A glutamate, the only charged side chain in a patch of mostly nonpolar residues, marks a site on the quinol monooxygenase YgiN from Micrococcales, the target of the nanobody followed here. All structures and effects on binding are computed predictions, and none has been measured.

Target sequence: MTVVVTAIFHPVEGAKDRLIAAMQRGIEAVHDEAGCELYAIHDAEDGTVTMIEKWTTAADLEAHSVGNAVAVLNADIDGLLSRPVQVTLMTPIAIGGSAGAL

Starting nanobody: QVQLVESGGGLVQPGGSLRLSCAASGITSGIYYMGWYRQAPGKQRELVARSFSGLSTYYADSVKGRFTISRDNDKSTVYLQMNSLKPEDTAVYYCNIEEIRAGEVVGTISWGQGTQVTVSS

Numbering is sequential along each chain, and mutations always refer to the nanobody. Initially, its Y33 hydrogen-bonds to that glutamate, target E62, while I31, F52, L55, I100 and A102 lie against the surrounding helices and strands. Each design is built on and compared with the best so far, called the working design.

The first design changes I to L at position 31, in CDR1, where isoleucine rests on target V87 and L89. Predicted binding is unchanged, and isoleucine stays. Leucine meets the same strand residues, so the two isomers appear to cover this nonpolar surface about equally.

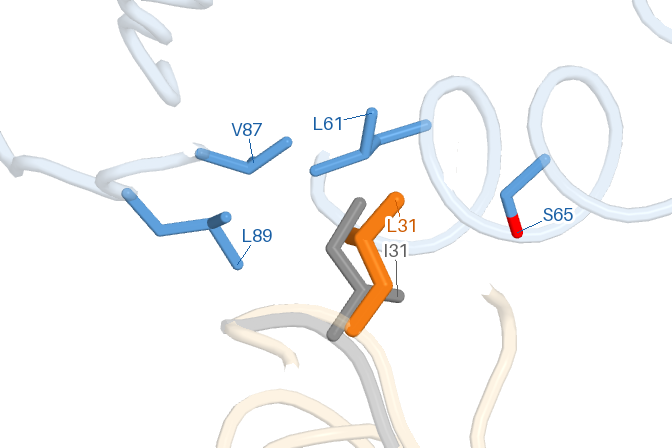
I to L at position 31 near target V87 and L89, with the old side chain gray, the new one orange and target residues blue. In every panel, a dashed line is a polar contact in that particular model; some don't hold up in repeat predictions, and the text doesn't count them.

Design 2 changes R to Y at position 50, a CDR2 residue without persistent target contact. Predicted affinity falls sharply, and the mutation is dropped. The model cannot place the nanobody reliably. The contacts do not explain this, though arginine might support its loop or offer a favorable charge near target E62.

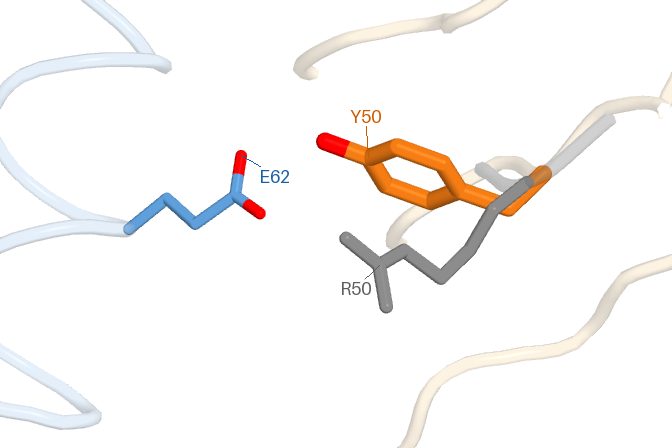
R to Y at position 50, overlaid on the working pose near target E62.

Design 3 changes S to N at position 53, where the CDR2 serine only grazes target L89. The mutation is predicted to stabilize the complex and enters the working design. Asparagine sits firmly against L89, probably because its longer side chain closes a small gap.

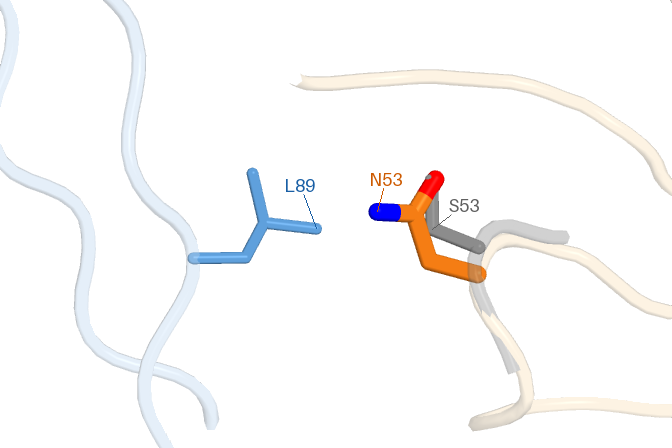
S to N at position 53 beside target L89.

Design 4 combines S to T at position 56, A to G at 102, E to R at 104 and I to N at 109. The CDR2 serine hydrogen-bonds to target E62, the CDR3 alanine brushes target N74, and the others make no lasting contact. Predicted binding is greatly improved, and all four are carried forward.

Threonine keeps the hydrogen bond and adds contact with target A58 and A59, plausibly through its extra methyl group. G102 skims target V70, A71 and N74, R104 grazes target S65, and N109 stays clear, while I31 loses target V87. No single mutation can be credited.

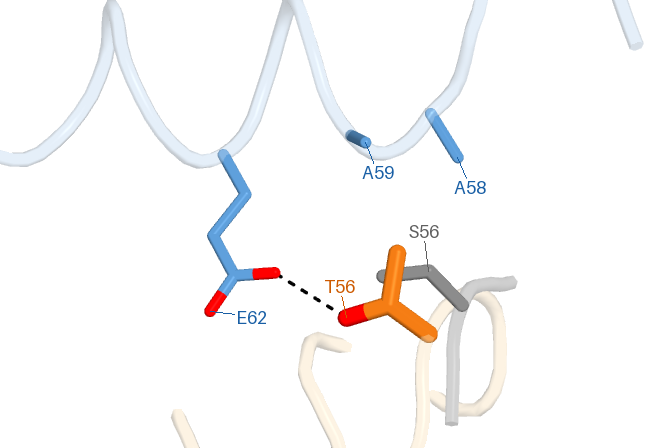
S to T at position 56 with target A58, A59 and E62.

Design 5 makes G to N at position 30, F to W at 52, T to I at 56 and G to N at 103. F52 lies against target L61, E62, S65 and L89, and T56 against A58, A59 and E62. G30 lightly touches the target's strands, and G103 its surface from S65 to A71. The calculation strongly disfavors the set, which is discarded. No dependable pose emerges; larger side chains may crowd these close approaches.

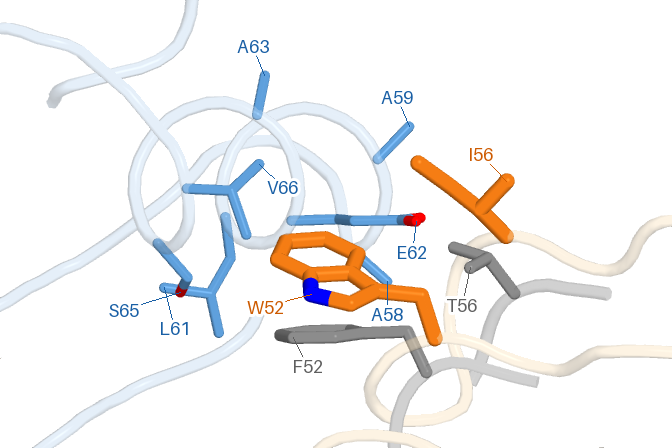
F to W at 52 and T to I at 56, overlaid on the working pose near target A58, L61, E62 and S65.

Design 6 changes L to Y at position 55, where the CDR2 leucine nestles against target V3 and A58. By the model, it is far less likely to bind, so leucine remains. Its placement is uncertain, suggesting that this nonpolar spot accommodates a long, hydroxyl-tipped ring poorly.

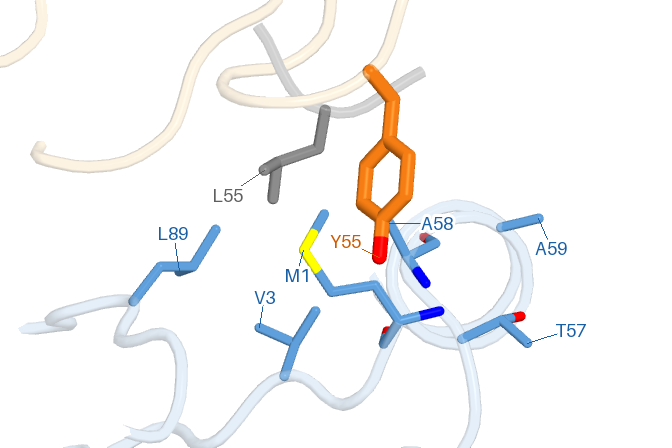
L to Y at position 55, overlaid on the working pose near target V3, A58 and L89.

Design 7 brings G to M at position 30, F to N at 52, L to V at 55 and V to W at 105. F52 and L55 make the close contacts just described, while G30 grazes the target's strands and V105 its V66. Predicted affinity falls steeply, and nothing is kept. The model finds no convincing arrangement, perhaps because shrinking both CDR2 side chains removes buried nonpolar surface.

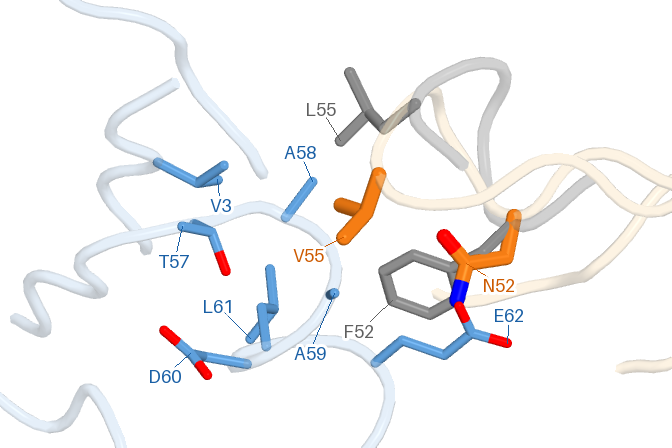
F to N at 52 and L to V at 55, overlaid on the working pose near target V3, A58, L61 and E62.

Design 8 carries G to S at positions 30 and 103, L to Q at 55 and T to I at 56. The glycines touch the target lightly, while L55 and T56 share target A58. These mutations are predicted to destabilize the complex severely and are set aside. The pose is unresolved; a polar amide facing target V3 is one possible cause.

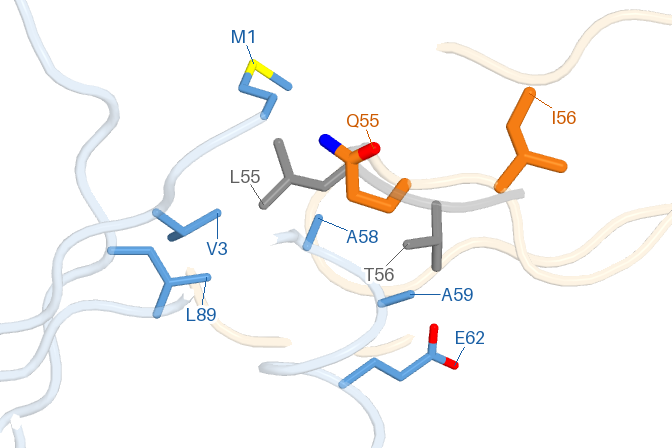
L to Q at 55 and T to I at 56, overlaid on the working pose near target V3, A58 and E62.

Design 9 introduces Y to N at position 58, R to Y at 101, G to P at 107 and T to S at 108. Only R101 reaches the target, brushing P84. The calculation favors this combination, which becomes the working design. None of the new residues holds a target contact, so the gain is unexplained, although proline might stiffen CDR3.

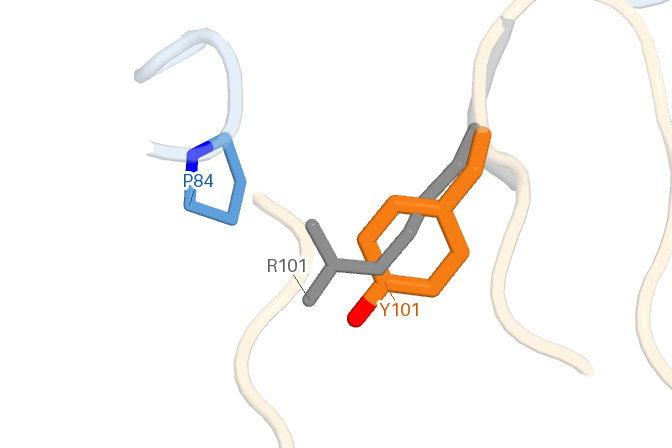
R to Y at position 101 near target P84.

Design 10 makes I to V at position 31, F to Y at 52, I to L at 100 and V to N at 105. I31 rests on target L89, F52 spans helix and strand, I100 meets target S65 and V66, and V105 grazes V66. Predicted binding is greatly reduced, and the set is rejected. No reliable pose remains, hinting that even conservative changes can together spoil a close fit.

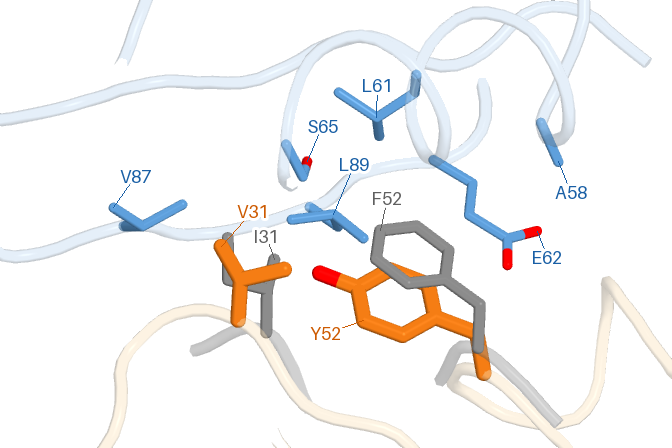
F to Y at 52 and I to V at 31, overlaid on the working pose near target L61, E62, S65 and L89.

Design 11 changes N to Q at position 53, T to Q at 56, G to R at 102 and V to Y at 105. N53 and T56 sit against target L89 and the A58 to E62 stretch, respectively, while G102 and V105 touch the target lightly. Predicted affinity falls markedly, and none is retained.

Yet R102 forms a salt bridge with target E53 and a hydrogen bond to H64, and Q56 hydrogen-bonds to target E62 and the A59 backbone. I31 also regains target V87. However, Q53 loosens from target L89, Y105 loses contact, F52 leaves target S65 and I100 leaves target V66. The added polar bonds apparently fail to repay the disturbed packing.

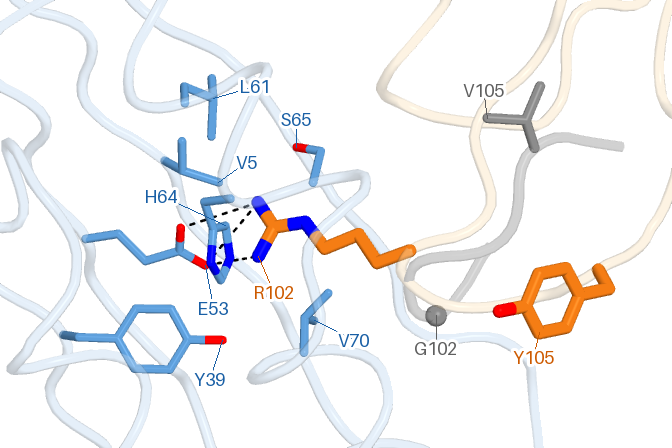
G to R at 102 and V to Y at 105 with target E53, H64, S65 and V70.

Design 12 combines Y to H at position 33, T to Q at 56, I to F at 100 and G to N at 103. Y33 and T56 both hydrogen-bond to target E62, while I100 and, faintly, G103 meet target S65 and V66. The model rates binding much less likely, so the working design stands. The pose is uncertain; the shorter histidine may fail to reach E62.

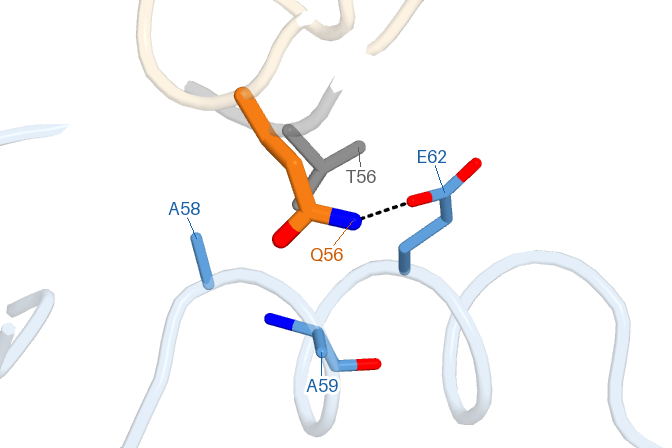
T to Q at position 56 near target A58, A59 and E62.

Design 13 makes T to S at position 56, Y to L at 101, G to A at 102 and N to I at 109. T56 contacts target A58, A59 and E62, G102 skims target V70, A71 and N74, and the others stand clear. The set is strongly disfavored by the calculation and dropped. Serine keeps the E62 hydrogen bond but loses both alanines, and A102 meets target V85 instead, suggesting a displaced loop. Either change could contribute.

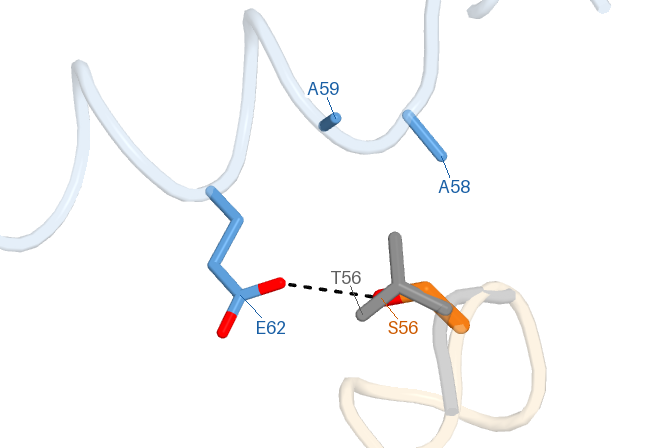
T to S at position 56 with target A58, A59 and E62.

Design 14 changes only T to V at position 56, replacing the hydroxyl that bonds to target E62 with a methyl. Predicted binding is essentially the same, and threonine stays. Valine lies against target A58, A59 and E62 without the hydrogen bond, implying that a small branched shape can suffice.

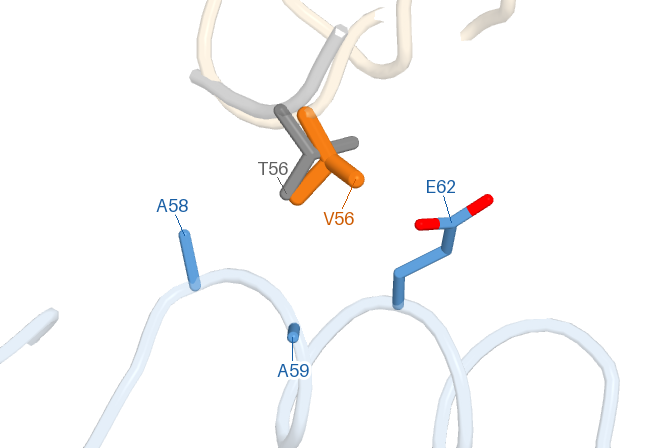
T to V at position 56 with target A58, A59 and E62.

Design 15 carries I to M at position 31, F to R at 52, N to S at 53 and G to T at 103. The first three all contact target L89, and G103 skims target S65 through V70. The calculation predicts a greatly destabilized complex, and the mutations are discarded. No credible pose appears, possibly because arginine brings charge against target L61 and L89.

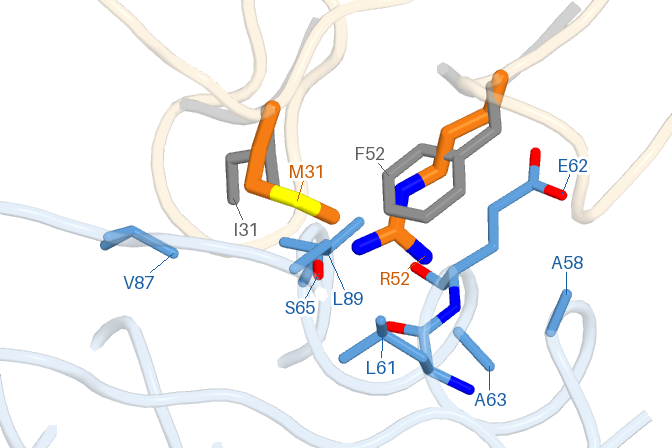
F to R at 52 and I to M at 31, overlaid on the working pose near target L61, E62 and L89.

Design 16 makes G to A at position 30, I to T at 31, L to N at 55 and G to D at 102. I31 and L55 cover target L89, V3 and A58, while the glycines make glancing contacts. Predicted affinity falls a long way, and none is adopted. The model cannot settle on a placement, perhaps because polar groups now face nonpolar strands.

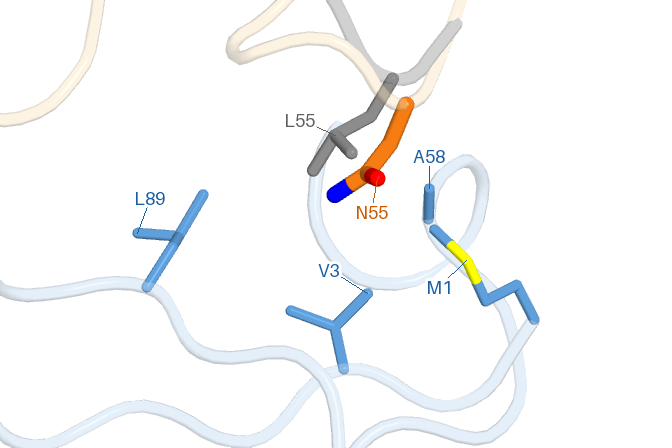
L to N at position 55, overlaid on the working pose near target V3, A58 and L89.

Design 17 brings I to F at position 31, L to R at 55, I to T at 100 and G to A at 103. The first three supply aliphatic contact with target L89, V3 and V66, respectively, and G103 also brushes V66. Binding is far less likely by the model, and the set is dropped. With no trustworthy pose, reduced nonpolar complementarity is only a plausible explanation.

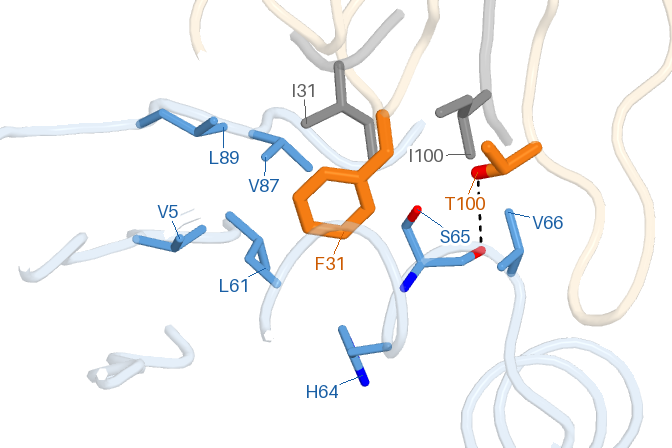
I to F at 31 and I to T at 100 near target S65, V66, V87 and L89.

Design 18 changes T to A at position 56, where threonine meets target A58, A59 and E62. Predicted binding is reduced, so threonine remains. Alanine only grazes A58 and E62. Since valine also lacks the hydroxyl yet is tolerated, lost packing is the likelier cause.

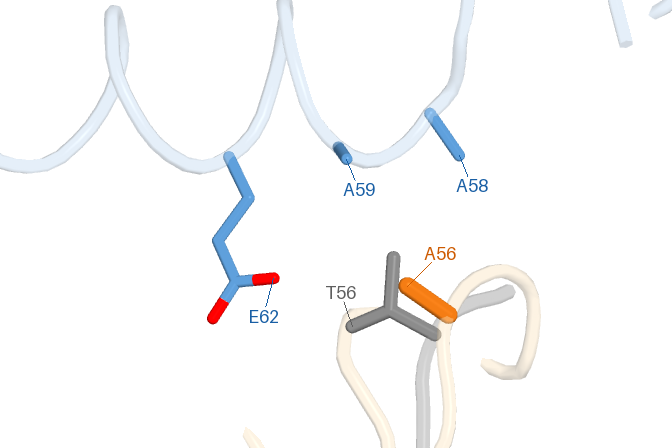
T to A at position 56 with target A58, A59 and E62.

Design 19 combines G to R at position 30, I to M at 31, T to V at 56 and G to A at 102. G30 and I31 face the target's strands, T56 its A58, A59 and E62, and G102 skims its N74. Predicted affinity falls sharply, and the working design is kept. R30 contacts target V87, M31 L89, V56 both alanines and A102 N74, which does little to explain the loss. Valine alone is neutral, pointing toward the other mutations or their combination.

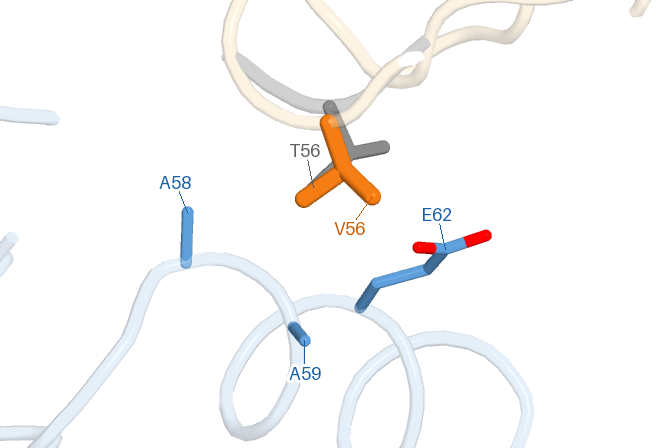
T to V at position 56 with target A58, A59 and E62.

The best overall is design 9, which includes the mutations of designs 3 and 4. It has a confidently modelled interface and is predicted to bind far better than the starting nanobody.

Final nanobody: QVQLVESGGGLVQPGGSLRLSCAASGITSGIYYMGWYRQAPGKQRELVARSFNGLTTNYADSVKGRFTISRDNDKSTVYLQMNSLKPEDTAVYYCNIEEIYGGRVVPSNSWGQGTQVTVSS

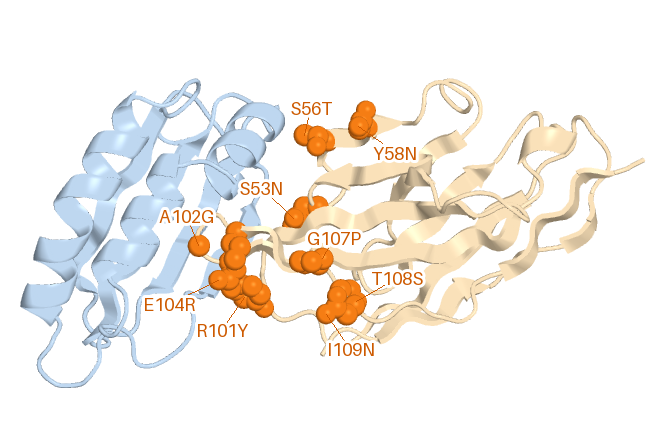
The final complex, with the target pale blue, the nanobody pale orange and side chains that differ from the start as orange spheres.

For this target, the predictions favor closely fitted, mostly nonpolar contacts around E62. Nanobody F52 bridges the target's helix and L89, Y33 hydrogen-bonds to target E62, and I100 covers target S65 and V66, though these positions are varied only in groups. Single mutations support isoleucine or leucine at 31, asparagine over serine at 53, leucine over tyrosine at 55, and a small branched residue, threonine or valine, at 56.

The calculations argue against alanine at 56, tyrosine in place of R50, and trading packing for extra polar bonds. Every combination that replaces nanobody F52 or a glycine at 30, 102 or 103 is also disfavored, so an aromatic ring at 52 and minimal bulk at those glycines remain the cautious choices.